# Fitting a nanobody to a Streptomyces DUF1330 protein

The most distinctive residue of this site is a histidine in a β-strand, which the starting nanobody meets in two ways: two isoleucines lean against it, and CDR3 hydrogen-bonds to its backbone. It belongs to the target, a DUF1330 domain-containing protein from Streptomyces. Beside that strand lies a helical surface with both charged and nonpolar side chains.

Target sequence: MPAYIIARSHLKDSSEESKRGMQEYVEAYLRVVEDHPHTHLAQGVVAEVLEGEPREGAYFIQEFPSKEAALEFYHSPEYQKAVAIRQRHSVTEMILVDGAFEYQAD

Starting nanobody (VHH): QVQLVQSGGGLVQAGGSLRLSCAASVRDLIIVRMGWYRQAPGKQRELVADILNIGIELYADSGKGRFTISRDNAKNTVYLQMNRLKPEDTAVYYCHAILIRRTPYEAWGQGTQVTVSS

A model of the two together, with the target as the first chain:
């Protein structure tokens, strides 16, 4: 059964150091993705606030083959190195949600 | 298949402006980062400006304050506005993108010549 990592993230500040740090994070993340298959379903700034107060940041929705695969990715040593970079430069909320339908690979 | 189609460029006098465009022709891929590199004869390709999927804009020192990168998400297009151009800005400018669904894809545009005359 699939599982979903849903995240929201924004920079701690607008310094060049933070911007370059997030670029480093993206590069580190992309290297890890090869060993932990998952599908990017959505990412980006909020298109529209339909209800509630606006929240700062961009959103990401990623589908994993299973909850176990998502946890293996998140806790992997290689990803945790990238997390250290991300946490230095951004405020991130990240949750894991169980899917309800059969996982469909490429 | 990922194709980056560039437009803009050309010859301009020093102090002038140019706007470069790059449209990504993609299906079922999300743009992780997109930006501009340039290469002058005999030099290595160097970053000019970059924009991440979360809207973070990065500029190389050589163009800081003169160049502005922007993105039109509806058209999958990035723009580079280049103001107060100098002869040193003369180069071939390449659009660059990293895209993903599951596997990252790197794509480069065909290049466009920018020539700044004295």
């Amino acid at each position: 059964m699939p599982a979903y990592i849903i995240a929201r993230s924004h920079l701690k500040d607008s310094s060049e150091e933070s911007k370059r740090g997030m670029q480093e994070y993206v590069e580190a993340y992309l290297r890890v993705v090869e060993d932990h298959p998952h599908t990017h379903l959505a990412q980006g700034v909020v298109a529209e606030v339909l209800e509630g107060e606006p929240r700062e940041g961009a959103y990401f929705i990623q589908e994993f083959p299973s909850k176990e695969a998502a946890l293996e990715f998140y806790h992997s040593p290689e990803y945790q190195k990238a997390v250290a970079i991300r946490q230095r430069h951004s405020v991130t909320e990240m949750i894991l949600v169980d899917g309800a339908f059969e996982y469909q690979a490429d | 298949q990922v194709q980056l189609v560039q437009s803009g460029g050309g010859l301009v006098q020093a102090g002038g402006s140019l706007r470069l465009s790059c449209a990504a022709s993609v299906r079922d891929l999300i743009i992780v980062r997109m930006g501009w590199y340039r290469q002058a004869p005999g030099k290595q390709r160097e970053l000019v400006a970059d924009i991440l999927n979360i809207g973070i804009e990065l500029y190389a020192d050589s163009g800081k304050g003169r160049f502005t990168i922007s993105r039109d998400n509806a058209k999958n297009t990035v723009y580079l506005q280049m103001n107060r151009l100098k002869p040193e800005d003369t180069a071939v400018y390449y659009c660059h993108a990293i895209l993903i669904r599951r596997t990252p894809y790197e794509a480069w545009g065909q290049g466009t010549q920018v020539t700044v005359s004295s």

Every structure and outcome here comes from computational prediction, with nothing measured at the bench. Numbering runs sequentially along each chain rather than by an antibody scheme, and residues are the binder's unless marked as the target's.

At the start, CDR1 sits by target residues His40 to Gln43, CDR2 covers the helical stretch around target Lys19 and Gln23, and CDR3 runs alongside target Thr39 and His40. Each mutant is built on, and compared with, the best design so far, which I call the baseline.

## 1. I30Y+L52P

I30Y+L52P is predicted to destabilize the complex strongly, so the starting design remains the baseline. In it, Ile30 of CDR1 rests against target His40, Ala42 and Gln43, while Leu52 of CDR2 touches target Met22.

The mutant cannot be placed reliably on the target, so its contacts are unknown. Tyrosine may be too bulky, or proline, which restricts the backbone and lacks an amide hydrogen, may distort CDR2. The pair does not separate these possibilities.

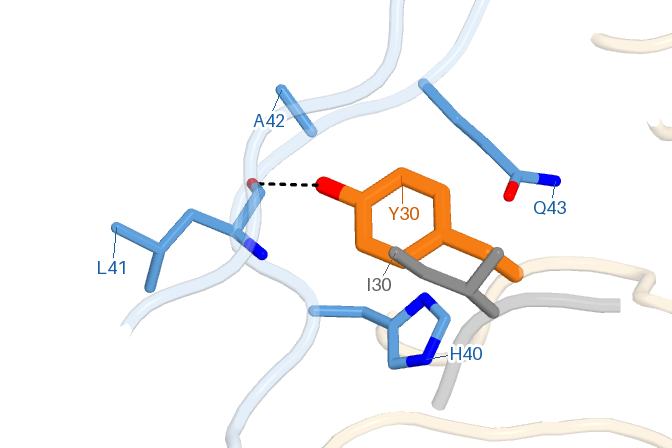
I30Y beside target His40, Leu41, Ala42 and Gln43, with the old side chain in gray, the new one in orange and target residues in blue. Only one of the repeated predictions is pictured each time, with dashes for its possible hydrogen bonds; some don't hold up in repeat predictions, and the text doesn't count them.

## 2. I31G

With I31G in CDR1, predicted stability is essentially unchanged, and the change is not kept. Ile31 hydrogen-bonds to target Gln43 through its backbone, and glycine makes the same bond, which probably explains why the side chain is dispensable. Elsewhere, Arg102 loses hydrogen bonds to target Thr39 and Tyr103, and Lys64 moves away from the like charge of target Arg20.

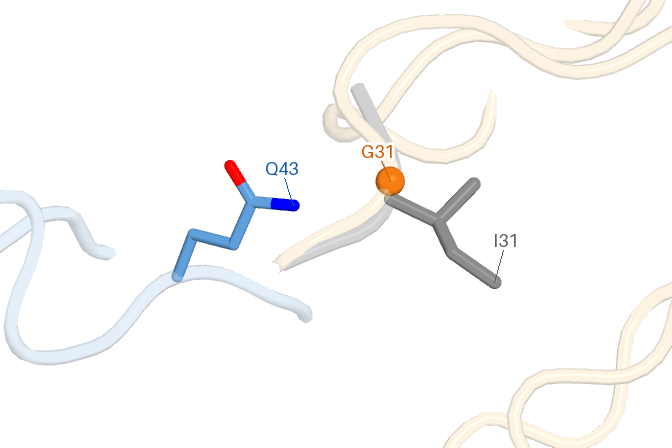
I31G next to target Gln43.

## 3. I100V

The CDR3 change I100V is predicted to destabilize the complex and is dropped. Ile100 spans the gap between target Val33 on the helix and target His40 on the strand. Valine, one carbon smaller, reaches only the histidine, which suggests that the extra reach matters.

Contacts around target Gln43 also rearrange, with Ile31 losing its hydrogen bond and Arg71 gaining one, so the cost may not be purely local.

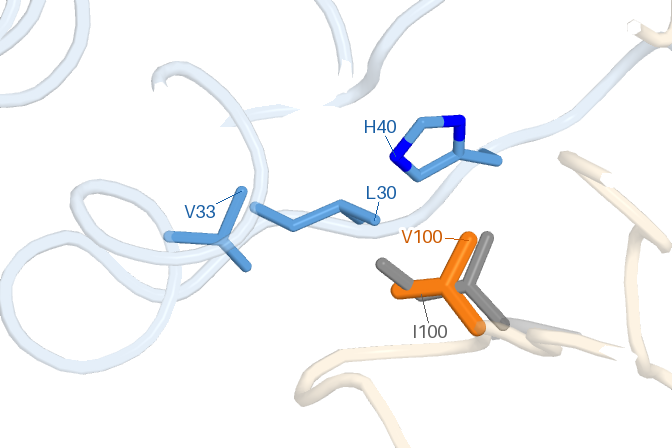
I100V with target Leu30, Val33 and His40.

## 4. L58D+R102I

L58D+R102I is predicted to stabilize the complex and becomes the baseline. Leu58 in CDR2 lies against target Lys19, Arg20 and Gln23, a very polar setting for a hydrocarbon side chain. Aspartate keeps the contact with the glutamine and forms a salt bridge to the arginine. Next door, Glu57 gains a salt bridge to target Lys19.

In CDR3, Arg102 gives up hydrogen bonds to target Thr39 and Tyr103 and a salt bridge to target Asp106. Isoleucine settles instead against target Pro37, His38 and Thr39. Better charge matching and new nonpolar packing are both plausible contributors, but neither change is isolated here.

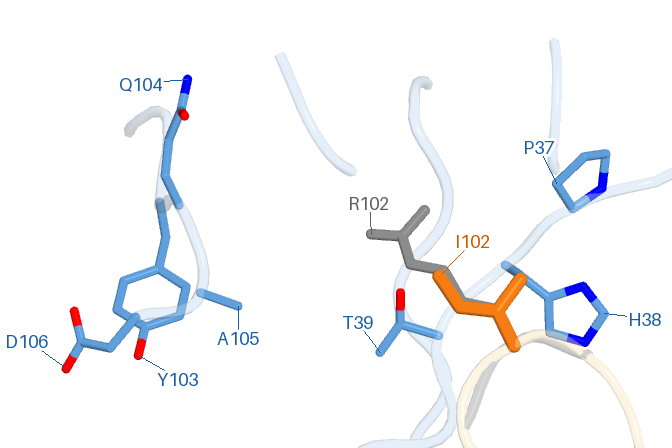
R102I with target Pro37, His38, Thr39 and the target segment from Tyr103 to Asp106.

## 5. D50Y+R101T

The prediction for D50Y+R101T is a much less stable complex, and the baseline stands. Asp50 in CDR2 normally hydrogen-bonds to target Gln23, and Arg101 in CDR3 pairs backbone to backbone with target His40.

No trustworthy arrangement of the two proteins emerges for this mutant. An aromatic ring might crowd the target glutamine, and β-branched threonine might alter the CDR3 backbone, but both explanations are guesses.

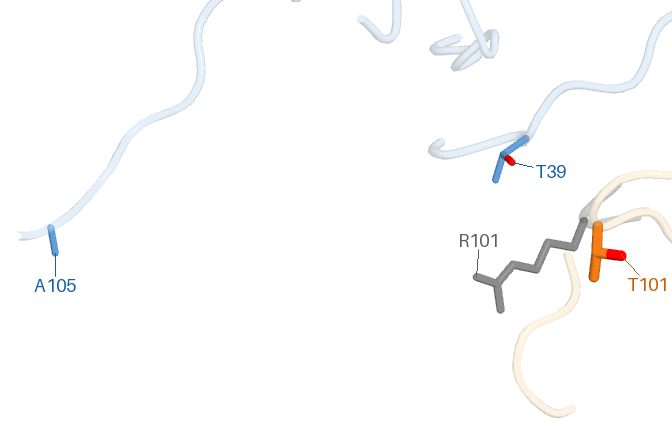
R101T near target Thr39 and Ala105.

## 6. N53K+P104V

Together, N53K+P104V are predicted to destabilize the complex, and neither is carried forward. Asn53 in CDR2 hydrogen-bonds to both the side chain and the backbone of target Gln43, whereas lysine only grazes that residue. A short amide can donate and accept hydrogen bonds, while lysine's long side chain can only donate.

In CDR3, Val104 keeps the contact that proline makes with target Leu30. The contacts thus point toward position 53, without proving it responsible. Ile30 also slips off target Ala42.

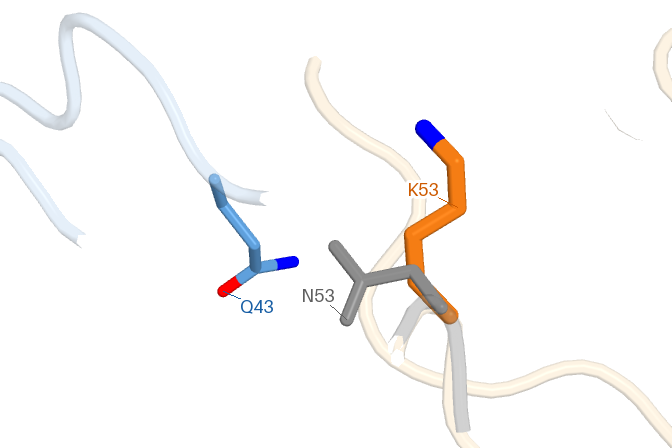
N53K beside target Gln43.

## 7. L29Q+E57D

L29Q+E57D gives a complex predicted to be more stable, so both changes join the baseline. Position 29 in CDR1 has no lasting contact with the target as either leucine or glutamine. Position 57 in CDR2 forms a salt bridge to target Lys19 as either glutamate or aspartate, and elsewhere Ile102 loses touch with target Thr39.

These contacts don't explain the gain. A shorter acid might hold the salt bridge with less flexibility, but that is speculation.

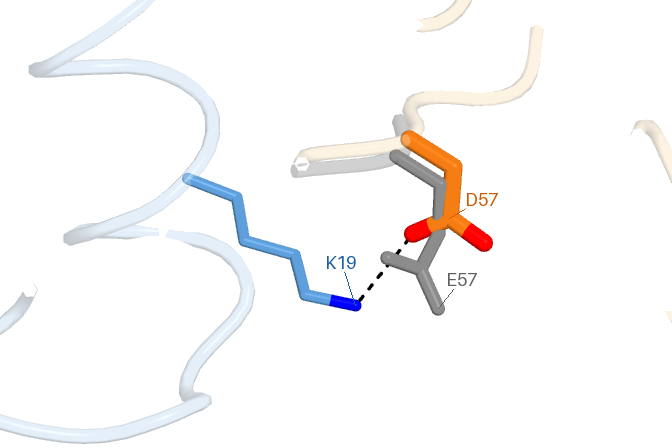
E57D and target Lys19.

## 8. D57N+P104E

D57N+P104E is predicted to destabilize the complex severely and is discarded. In the baseline, Asp57 pairs with target Lys19, and Pro104 lies on target Leu30, Val33 and Glu34.

The mutant has no dependable binding geometry, although chemistry makes both changes suspect. Asparagine removes the charge that the salt bridge needs. Glutamate would bring a negative charge to a largely nonpolar patch whose one charged member is also an acid.

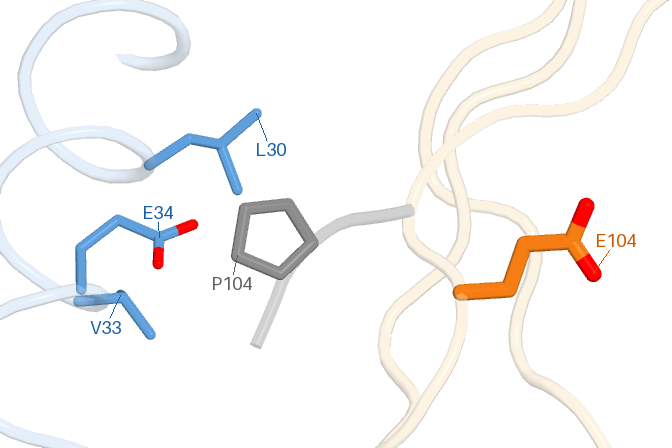
P104E laid onto the earlier design's pose, with target Leu30, Val33 and Glu34.

## 9. I30F+D58G

Predicted stability falls with I30F+D58G, leaving the baseline as it is. Phe30 keeps isoleucine's contacts with target His40, Ala42 and Gln43 and adds target Leu41. Gly58 has no side chain with which to replace aspartate's salt bridge to target Arg20.

Framework Lys64 also loses its salt bridge to target Glu16, and hydrogen bonding from Asn53 and Arg101 to the target strand thins out. The added packing apparently fails to cover the polar losses, though this pair alone cannot assign the blame.

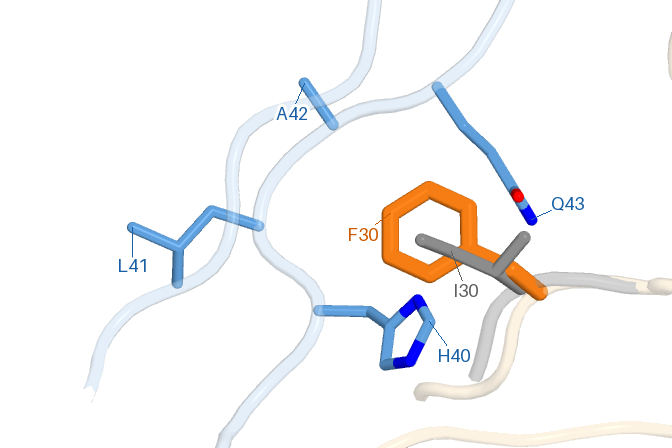
I30F against target His40, Leu41, Ala42 and Gln43.

## 10. V32A

V32A, in CDR1, is predicted to destabilize the complex greatly and is rejected. Val32 only brushes target Val26 and Gln43, and alanine makes no persistent contact.

So small a difference in contacts does not account for so large an effect. Valine may support the shape of the nanobody's own binding loops, a role that target contacts would not reveal.

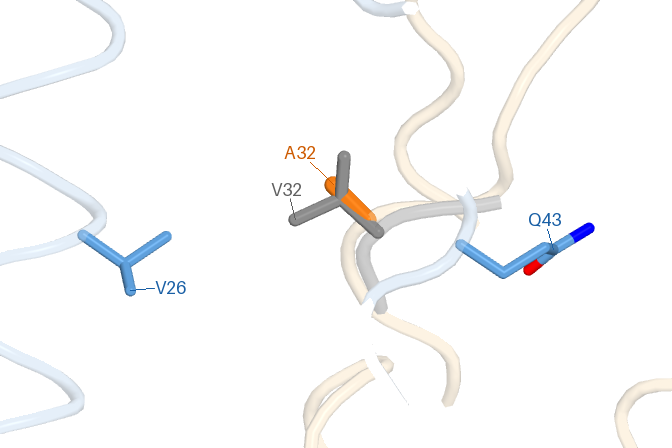
V32A with target Val26 and Gln43.

## 11. I30F

On its own, I30F is predicted to destabilize the complex, so isoleucine stays. The ring again adds target Leu41 to the existing contacts. Again, Asn53 loses its hydrogen bond to the backbone of target Gln43, and Arg101 loses part of its hydrogen bonding to target His40. Ile102 also leaves target Pro37.

Because Asp58 is intact this time, the cost belongs to phenylalanine. A reasonable reading is that the larger side chain touches more of the strand but nudges the neighbouring loops out of position.

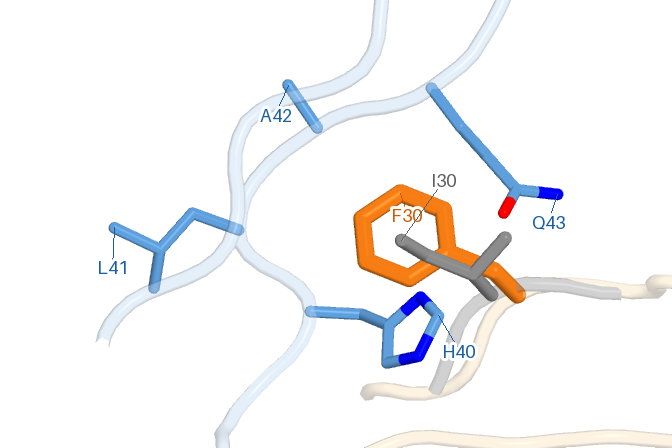
The single change I30F, with target residues His40 through Gln43.

## 12. D28E+Y59V

For D28E+Y59V, the complex is predicted to be less stable, and the baseline holds. Neither acid at position 28 in CDR1 engages the target consistently. Tyr59 in CDR2 makes glancing contact with target Arg20, which valine lacks.

Farther off, Leu52 loses target Val26 while Ile102 regains target Thr39. The direct contacts explain little, and a shift in loop shape is one possibility.

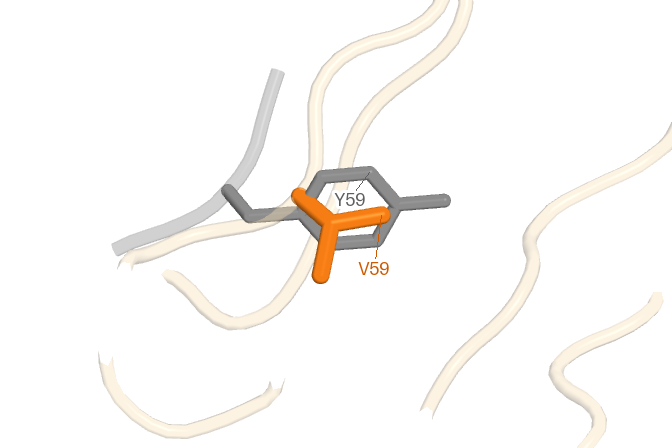
Y59V, with no target residue close enough to be drawn.

## 13. R101N+T103G

A large destabilization is predicted for the CDR3 pair R101N+T103G, which is not kept. Asn101 touches target Thr39 and His40 and hydrogen-bonds to the histidine's backbone, but the backbone-to-backbone pairing seen with arginine is gone. Gly103 loses threonine's light contacts with target Val33, Glu34 and Pro37.

Ile102 also leaves target Pro37, Pro104 leaves target Leu30, and Ile30 leaves target Ala42. This looks like a general loosening of CDR3, which could follow from the lost pairing, glycine's flexibility or both.

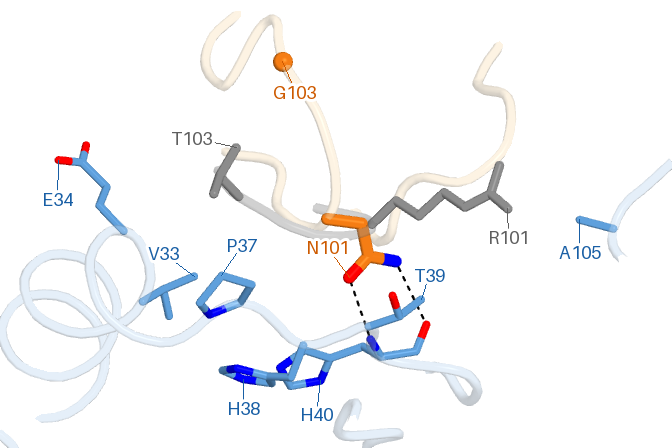
R101N+T103G among target Val33, Glu34, Pro37, His38, Thr39 and His40.

## 14. D58L+R101E

D58L+R101E is predicted to destabilize the complex sharply, and both changes are dropped. Leucine returns to lying against target Lys19, Arg20 and Gln23, at the price of aspartate's salt bridge. Glu101 holds no steady contact at all, so the pairing with target His40 disappears.

Arg101 bonds through its backbone, yet its side chain may help position the loop. Its replacements have each come with a second change, so that remains an inference.

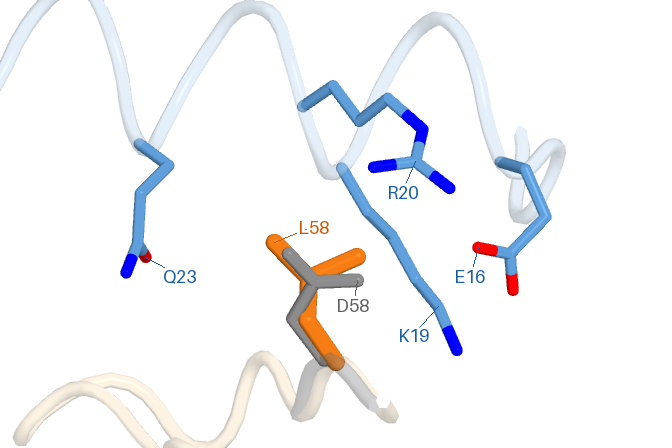
D58L with target Glu16, Lys19, Arg20 and Gln23.

## 15. R33K

R33K in CDR1 is predicted to stabilize the complex and enters the baseline. Although Arg33 forms a salt bridge to target Glu27 in the starting design, by this stage it only skims target Gln23 and Glu27. Lysine hydrogen-bonds to the first and restores the salt bridge to the second.

The charge is the same, so the likely advantage is the fit of a compact amine in place of a broad guanidinium group. The gain comes even though Asp58 now sits near the like charge of target Glu16.

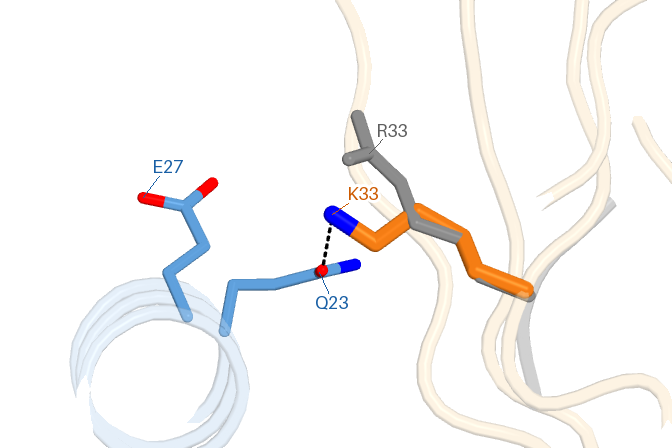
R33K facing target Gln23 and Glu27.

## 16. D50Q

D50Q leaves predicted stability about level, so aspartate is retained. Glutamine preserves the hydrogen bond to target Gln23 and adds some packing against it, which suggests that this CDR2 position does not need a charge.

Elsewhere, Asn53 loses its bond to the backbone of target Gln43, while Asp58 is no longer close to target Glu16. These effects may offset each other.

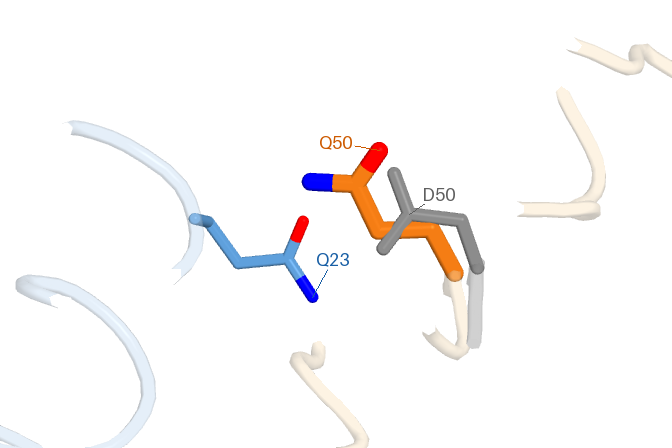
D50Q next to target Gln23.

## What this target wants from a binder

The best design overall is mutant 15, carrying L29Q+R33K+E57D+L58D+R102I. Its interface is confidently modelled, and the complex is predicted to be far more stable than the starting one.

Final sequence: QVQLVQSGGGLVQAGGSLRLSCAASVRDQIIVKMGWYRQAPGKQRELVADILNIGIDDYADSGKGRFTISRDNAKNTVYLQMNRLKPEDTAVYYCHAILIRITPYEAWGQGTQVTVSS

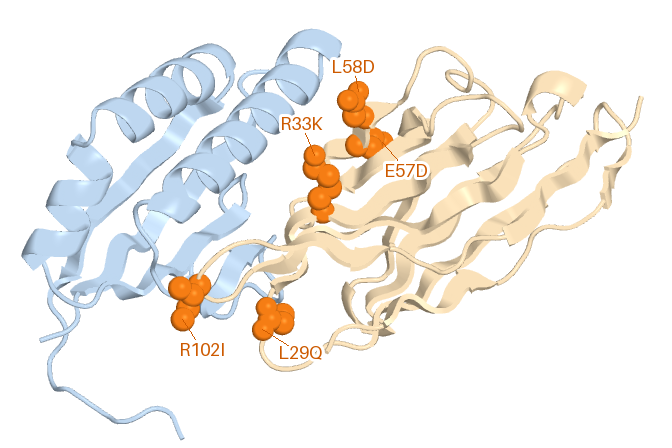
The whole final complex, with the target in pale blue, the binder in pale orange and the side chains that differ from the start as orange spheres.

Along the target's His40 to Gln43 strand, the predictions favor precise hydrogen bonding flanked by medium-sized aliphatic side chains. Arg101 supplies the backbone pairing and Asn53 the amide for target Gln43. Isoleucine does better than phenylalanine at position 30 and better than valine at 100.

On the helical surface, they favor complementary charges: Asp57 for target Lys19, Asp58 for target Arg20, and Lys33 for target Glu27. At position 50, either aspartate or glutamine serves as a partner for target Gln23.

Nonpolar contacts complete the modelled interface. Leu52 meets target Val26, Ile54 meets target Ala58 and Phe60, and Ile56 meets target Leu11 and Met22. Ile102 covers target Pro37, and Pro104 covers target Leu30 and Val33. Positions 54 and 56 are never varied, and 52, 53, 57, 58, 101, 102 and 104 change only in pairs, so their preferences are less certain.

The predictions argue against adding bulk at 30 and against trimming Ile100 or Val32, even though the latter hardly touches the target. More tentatively, they favor leaving the acids at 57 and 58 in place, keeping negative charge away from 104, and avoiding any change that pulls the CDR3 backbone off target His40.